The site on this PaaI family thioesterase from Lactococcus poses a mixed chemical problem. A binder must cover greasy helical side chains, satisfy the exposed backbone of a neighboring strand and accommodate a charged loop. The binder here is an antibody Fv, with residues numbered sequentially along each chain. All structures and binding effects described are computed and would need testing in the laboratory.

Target: MTLIEQLDIQNLVLTPTGFTAQMPLGDFHAQPQGFLNGGATLAFAEVAAGMASNFLLDDKHFAVGQAVNGNHLNPTKAAGILFAQGLLLHKGGRTHVWELKFTDAREVLVAQATVTNAIVAKRYE

Starting design: VH: EVQLVQSGAEVKKPGESLKISCKGSGYSFTDYISGWVRQMPGKGLEWMGFILPKKSMINYAPSFQGQVTISADKSISTAYLQWSSLKASDTAMYYCARGIHAGYSTEYASWGQGTLVTVSS VL: DIQMTQSPSSLSASVGDRVTITCRASQSSENWLAWYQQKPGKAPKLLIYAASKLHSGVPSRFSGSGSGTDFTLTISSLQPEDFATYYCQQRYGFIFTFGQGTKVEIK

This is the structural model for those sequences.
């Protein structure tokens, strides 16, 4: 079972300006005291932004994560659903830059992240 | 061979809910985009949105965002289009279609037979 | 707002004629364009994808060309089975849009 499968990202809904997505939280996402692991949130950011960037590209290119920077603002339990809202800040020929905000069901801001994706040409044949 | 078989015609009243289905066979269902296209009587084609089940990725046309729900059941290779409260203006033919290639391809190469939805009081 | 304009909305032609249908986007699509044929009572059929690639099983009299904002479907010698409505479909970012259609009728 891959990291992406274990994260269990669901309902990644594309929008004209970016996306929304959800990650049901459970024991896999927990840190030792039962709160959401900040690393799981950053993995969610990178995977979701990567999927959205790759969707925007033709079959001759792909996106790879170049940088992920995040701020963990409010703790939340590793239970319920973590909601992501991604905004595409820059769509360049060589880079995409995403801003993500993460909230719980009460709309409390759990984290914020910036993801920079490098746009790479696929190797030939 | 690749086939998309849609659920049968529906006659409904305004305010009722509805979930129509599209079963794909002859290919790896979760690896391909399944799209939904509306055609109102005597009108052209309208892209409604799609789902890519393997990625849990959903896309809606802006005019359909919040108006319908697109979903899939991977265990039975079936995509769904769902309304919580139908309107008379939802009367149309609804097609499902599969992308030409696995992944993010949305040129629709394979089509279901269509599901006619009639909403009238 | 992303808009697709097909021209003409309809045309009359005879068997053997060369038919040209154009599709124009309000913004560049980077060659992400498909052409479909639809006959009454039937599901659409893909003809051309990636602006110019002929889908498997489609007769060679169909061709697609263009890039950016202007795209063309050409039928080099119209056959009786080609009387139908034709649609283009373009992608722009996360949005996909069909043109309004071009009905090709017998003259």
């Amino acid at each position: 079972m891959t990291l992406i499968e274990q994260l269990d990202i669901q309902n990644l809904v594309l929008t004209p300006t970016g996306f929304t997505a959800q990650m049901p939280l459970g024991d896999f996402h927990a840190q030792p005291q039962g709160f959401l692991n900040g690393g799981a949130t950053l993995a969610f950011a990178e995977v979701a932004a990567g999927m959205a960037s790759n969707f925007l590209l033709d079959d001759k290119h792909f996106a790879v994560g170049q940088a992920v920077n995040g701020n963990h603002l409010n703790p939340t339990k590793a239970a319920g659903i973590l909601f992501a809202q991604g905004l595409l800040l820059h769509k360049g020929g060589r880079t995409h830059v995403w801003e993500l905000k993460f909230t719980d069901a009460r709309e409390v801001l759990v984290a914020q992240a910036t993801v920079t994706n490098a746009i790479v040409a696929k190797r030939y044949e | 061979e690749v086939q998309l078989v849609q659920s049968g015609a529906e006659v409904k009243k305004p305010g009722e809910s509805l979930k129509i289905s599209c079963k794909g066979s002859g290919y790896s269902f979760t690896d391909y985009i399944s799209g939904w296209v509306r055609q109102m009587p005597g009108k052209g084609l309208e892209w409604m949105g799609f789902i890519l089940p393997k990625k849990s990725m959903i896309n809606y046309a802006p005019s359909f965002q919040g108006q319908v729900t697109i979903s899939a059941d991977k265990s039975i290779s079936t995509a769904y289009l769902q309304w919580s409260s139908l309107k008379a203006s939802d009367t149309a033919m609804y097609y499902c279609a599969r992308g030409i290639h696995a992944g993010y391809s949305t040129e629709y190469a394979s089509w279901g037979q269509g599901t006619l939805v009639t909403v009238s009081s | 707002d992303i808009q697709m304009t097909q021209s003409p909305s309809s045309l009359s032609a005879s068997v053997g004629d060369r038919v040209t249908i154009t599709c124009r986007a309000s913004q560049s699509s980077e060659n992400w364009l498909a052409w479909y044929q639809q006959k009454p009572g039937k599901a659409p059929k893909l003809l051309i994808y990636a602006a110019s690639k002929l889908h498997s099983g489609v007769p060679s009299r169909f061709s697609g060309s263009g890039s950016g904002t202007d795209f063309t479907l050409t039928i080099s010698s119209l056959q009786p089975e080609d009387f139908a409505t034709y649609y283009c479909q373009q992608r722009y970012g996360f949005i996909f849009t069909f043109g309004q259609g071009t009905k090709v009728e017998i003259k």

At the start, the backbones of heavy S56 and I58 in CDR-H2 hydrogen-bond to the target strand at L12 and L14. Between them, heavy M57 lies against target L12, L14, M51 and F55. Heavy F50 and Y104 and light R91, F94 and F96 also surround target F55.

Trial 1 combines heavy N59R in CDR-H2 with light F94Y in CDR-L3, and is predicted to destabilize the complex greatly. Heavy N59 rests on target L14, while light F94 touches target L14, T15, F55, L56 and W98. The variant has no reliable pose. A new charge or hydroxyl may suit these largely nonpolar surroundings poorly, but the two effects cannot be separated.

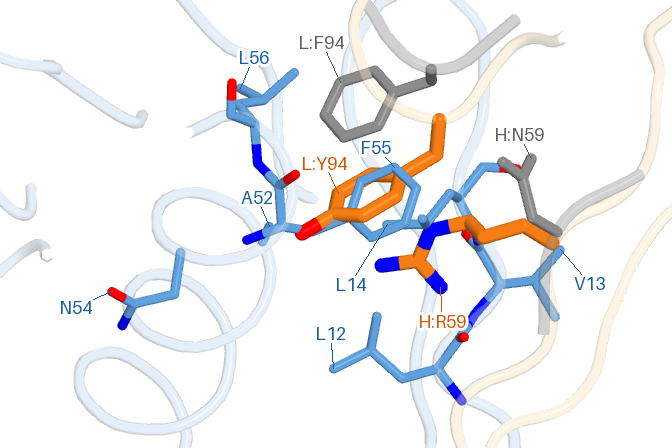
Heavy N59R and light F94Y are laid onto the earlier pose near target L14, F55 and L56, with old side chains gray, new ones orange and target residues blue. Each close-up shows one of several predicted models, with close polar atoms joined by dashes; the text goes by what most predictions agree on, which may be fewer bonds.

Trial 2 makes light W32F in CDR-L1, and the design is more likely to bind, by the model. The tryptophan has no consistent target contact, whereas the phenylalanine rests against target D58. The smaller ring probably fits more easily beside this loop. The swap enters the running best.

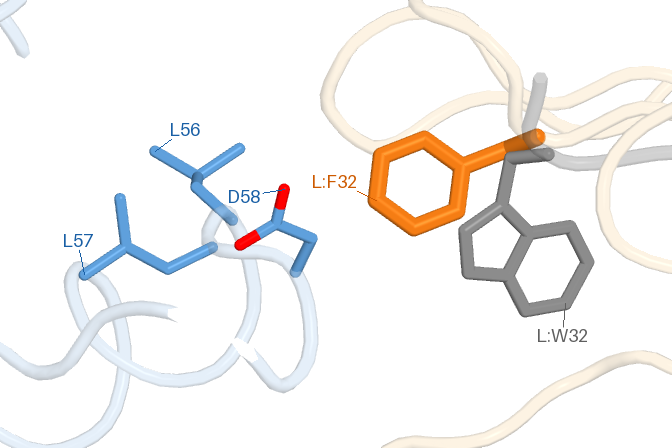
Light W32F is shown beside target L56, L57 and D58.

In trial 3, heavy S56N leaves predicted stability about the same. Asparagine keeps serine's contact with target Q10 and its backbone bond to L12, and adds a hydrogen bond to the backbone of I9. Light F94 also gains contact with target G18. The new bond may only repay the cost of taking the amide out of water. Serine stays.

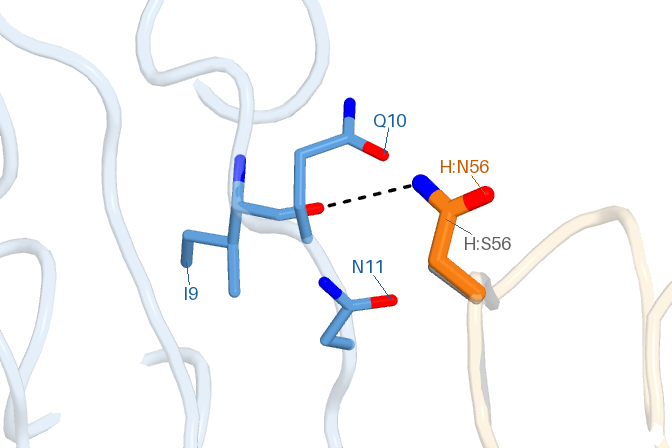
Heavy S56N is shown with target I9, Q10 and N11.

Trial 4, heavy I58H, is about level with the running best by the score. Histidine preserves the backbone bonds to target L12 and L14 and lies against V13. Main-chain pairing can survive a change of side chain, which may explain the tolerance. The swap is not kept.

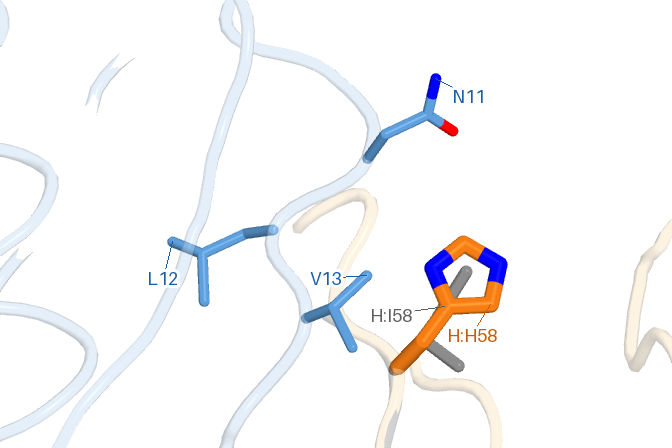
Heavy I58H is shown along target N11, L12 and V13.

Trial 5 pairs heavy S56T with light F32T, and the result is far inferior by the score. Heavy T56 retains serine's contacts and adds a hydrogen bond to the backbone of target I9, while light T32 loses the ring's contact with target D58. That loss is a plausible cause, though neither swap is tested alone.

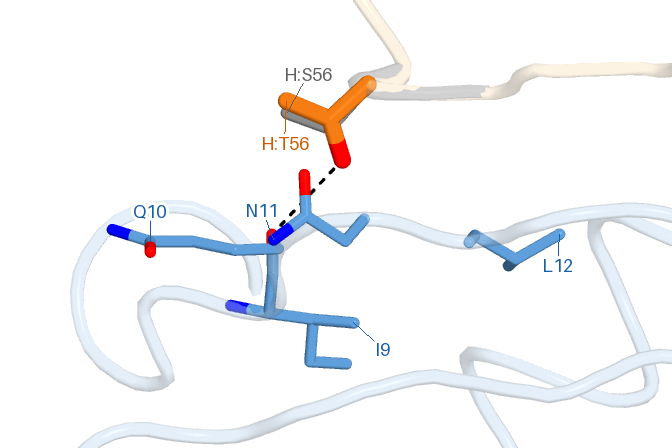
Heavy S56T is shown next to target I9, Q10, N11 and L12.

Light F32P, in trial 6, is predicted to destabilize the complex. Unlike phenylalanine, proline makes no steady contact with target D58 or its neighbors. It offers less reach and may also constrain the CDR-L1 backbone. Phenylalanine remains.

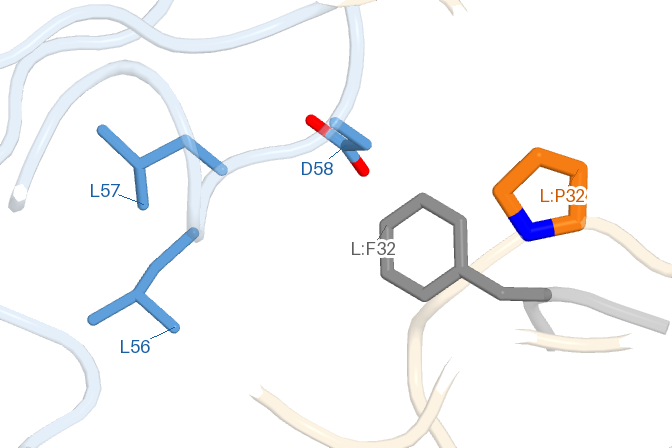
Light F32P is shown near target L56, L57 and D58.

Trial 7 introduces heavy I33E in CDR-H1, making the design much less likely to bind, by the model. The isoleucine only grazes target F55, yet with glutamate no dependable pose emerges. So slight a contact hardly explains the result, but a carboxylate may be costly to bury beside the nonpolar cluster around F55.

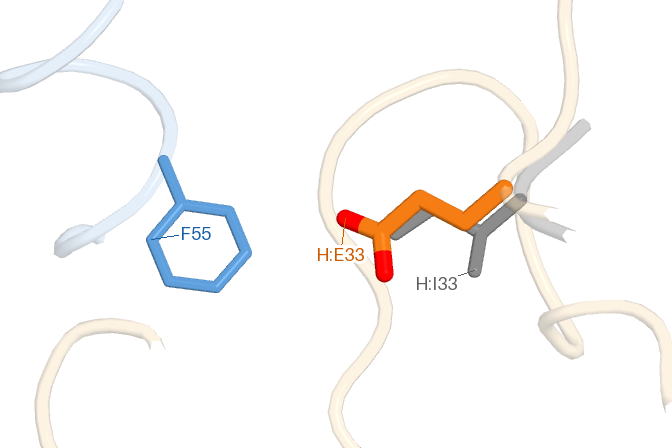
Heavy I33E is laid onto the earlier pose beside target F55.

Trial 8 joins heavy M57A to light E30Q in CDR-L1, and a large destabilization is predicted. In the running best, heavy M57 lies among target L12, L14, M51 and F55, and light E30 forms a salt bridge with target K91. The variant cannot be placed with confidence. Alanine would leave a hydrophobic space unfilled and glutamine would remove the charge pairing, so either could contribute.

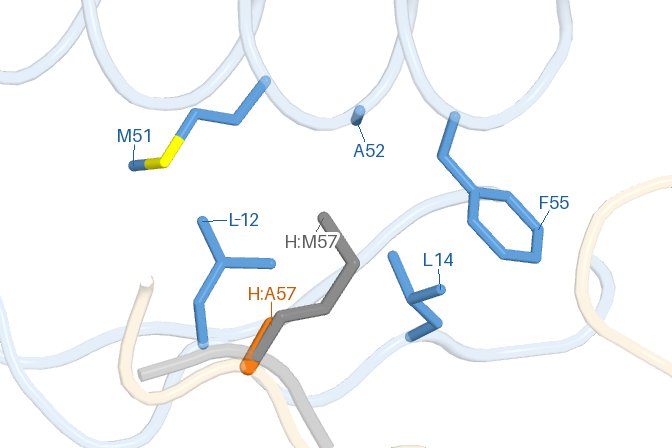
Heavy M57A is laid onto the earlier pose among target L12, L14, M51, A52 and F55.

In trial 9, light F96I in CDR-L3 is predicted to stabilize the complex. The phenylalanine touches target F55, whereas the isoleucine has no persistent target contact. The contacts do not explain the gain, although a smaller side chain might ease crowding around F55. The running best now carries light F32 and I96.

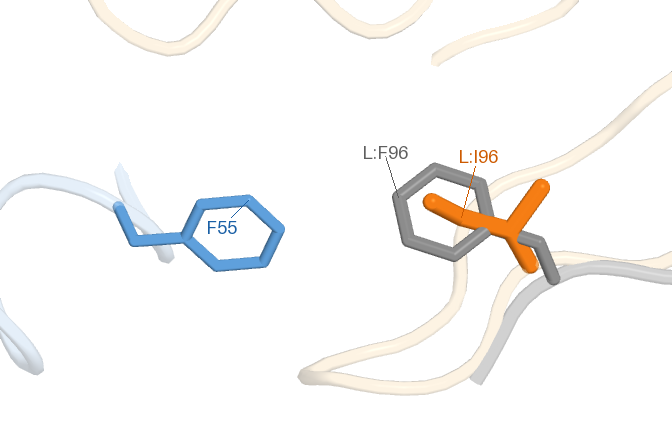
Light F96I is shown with target F55.

Trial 10 tests heavy M57Y, which is inferior by the score. Tyrosine keeps methionine's contacts with target L12, L14, M51 and F55, reaches A52 and hydrogen-bonds to the backbone of M51. Despite these additions, the rigid ring may fit between strand and helix less comfortably than a flexible chain does. Methionine is retained.

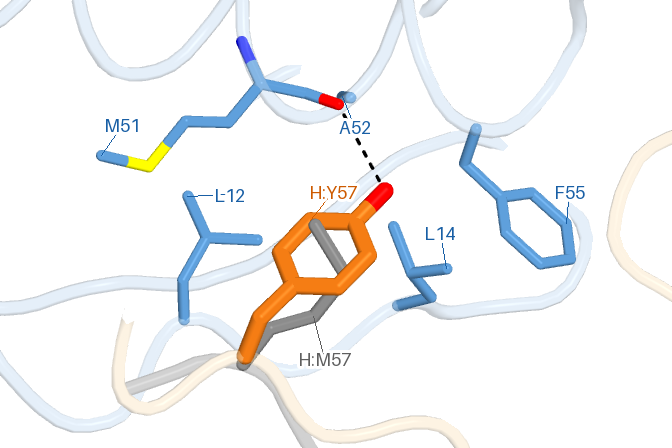
Heavy M57Y is shown among target L12, L14, M51, A52 and F55.

With heavy Y104L in CDR-H3, trial 11 yields a design far less likely to bind, by the model. Both residues touch target N54 and F55, while light F94 gains target P16 and loses W98. These modest shifts do not clearly account for so large a drop. A broad aromatic face may cover the helix better than a branched aliphatic group. Tyrosine stays.

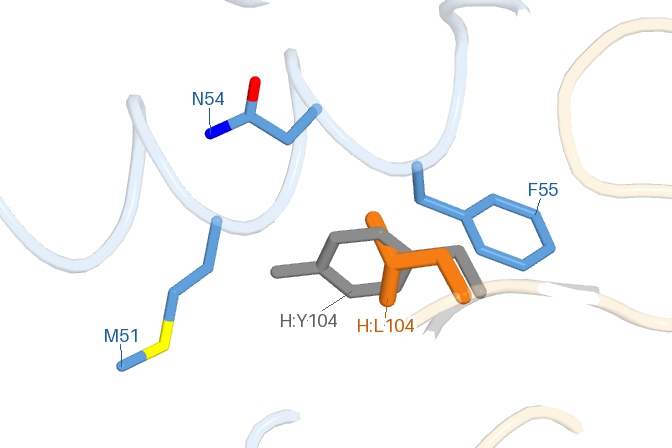
Heavy Y104L is shown against target M51, N54 and F55.

Trial 12 adds a hydroxyl through light F32Y and is predicted to destabilize the complex. Phenylalanine now touches both target L57 and D58, and tyrosine keeps these contacts while hydrogen-bonding to the backbone of each. The bonds may not repay the hydroxyl's lost hydration or the extra room it needs. The running best is unchanged.

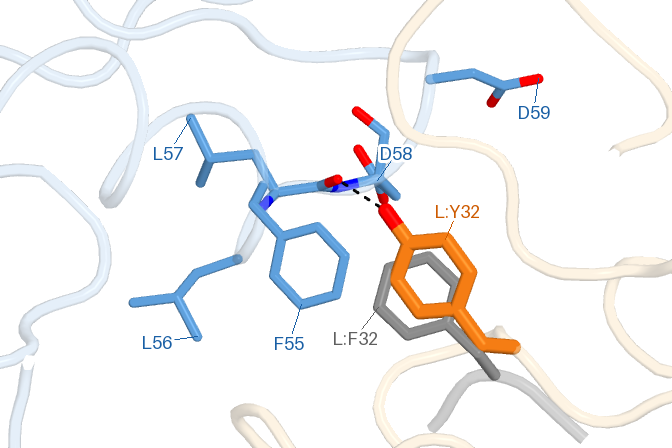
Light F32Y is shown alongside target F55, L56, L57, D58 and D59.

Trial 13 returns to heavy S56N, now with light I96 present, and the modelled likelihood of binding is essentially unchanged. Asparagine again keeps the contacts with target Q10 and L12 and bonds to the backbone of I9, while heavy I58 loses contact with target V13. The extra bond brings no evident benefit in either background, and serine remains.

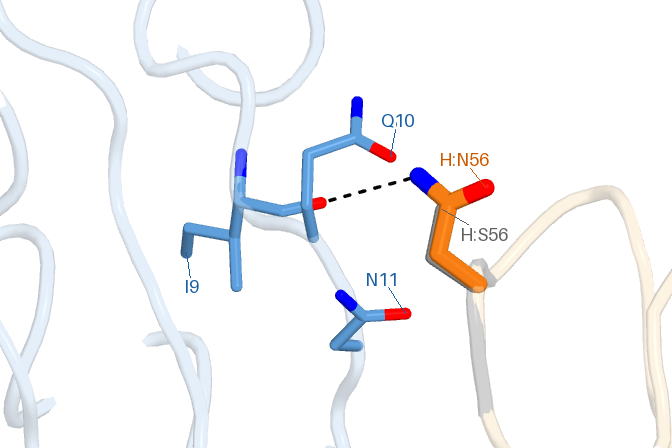
Heavy S56N is shown beside target I9, Q10 and N11.

Trial 14 combines heavy I58L with heavy A109G in CDR-H3, and the pair is superior by the score. Leucine, like isoleucine, bonds through its backbone to target L12 and L14 and rests on V13. Neither alanine nor glycine at heavy 109 steadily touches the target. The contacts leave the gain unexplained, and neither swap can be credited alone. Both are kept.

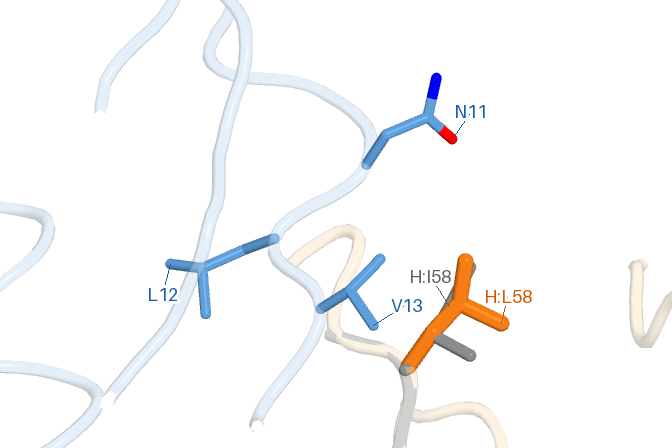
Heavy I58L is shown along target N11, L12 and V13.

The best design overall carries heavy I58L and A109G with light W32F and F96I. It is far superior to the start by the score, and its interface is predicted with confidence.

Final design: VH: EVQLVQSGAEVKKPGESLKISCKGSGYSFTDYISGWVRQMPGKGLEWMGFILPKKSMLNYAPSFQGQVTISADKSISTAYLQWSSLKASDTAMYYCARGIHAGYSTEYGSWGQGTLVTVSS VL: DIQMTQSPSSLSASVGDRVTITCRASQSSENFLAWYQQKPGKAPKLLIYAASKLHSGVPSRFSGSGSGTDFTLTISSLQPEDFATYYCQQRYGFIITFGQGTKVEIK

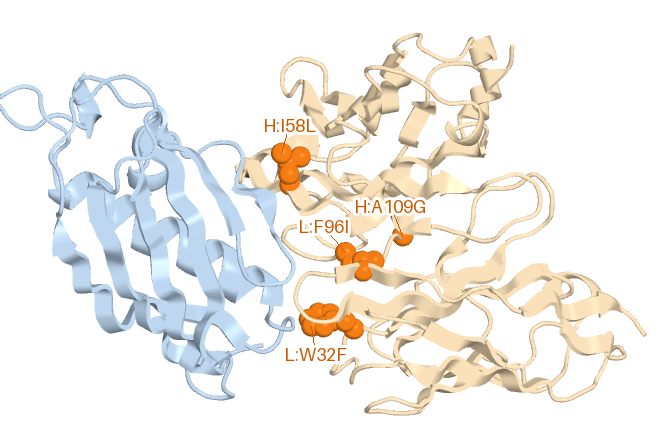
The final complex is shown with the target pale blue, the binder pale orange and the side chains that differ from the start as orange spheres.

For this target, the predictions favor backbone pairing from heavy 56 and 58 to target L12 and L14, next to a hydrophobic cover over target M51 and F55. Serine or asparagine serves at heavy 56, and heavy 58 accepts isoleucine, histidine or leucine. Heavy 57 does better with flexible methionine than with tyrosine, and heavy 104 with aromatic tyrosine than with leucine. Light F94 spans strand and helix, and light R91 bonds to the backbone of target F55. Light 32 favors a plain phenyl ring against target D58, and light 96 favors isoleucine over phenylalanine.

The predictions argue against glutamate at heavy 33 and against tryptophan, proline or tyrosine at light 32. Heavy N59R with light F94Y, heavy S56T with light F32T, and heavy M57A with light E30Q are disfavored only as pairs. Added hydrogen bonds bring no predicted gain in these trials, so side-chain fit appears to be the better guide.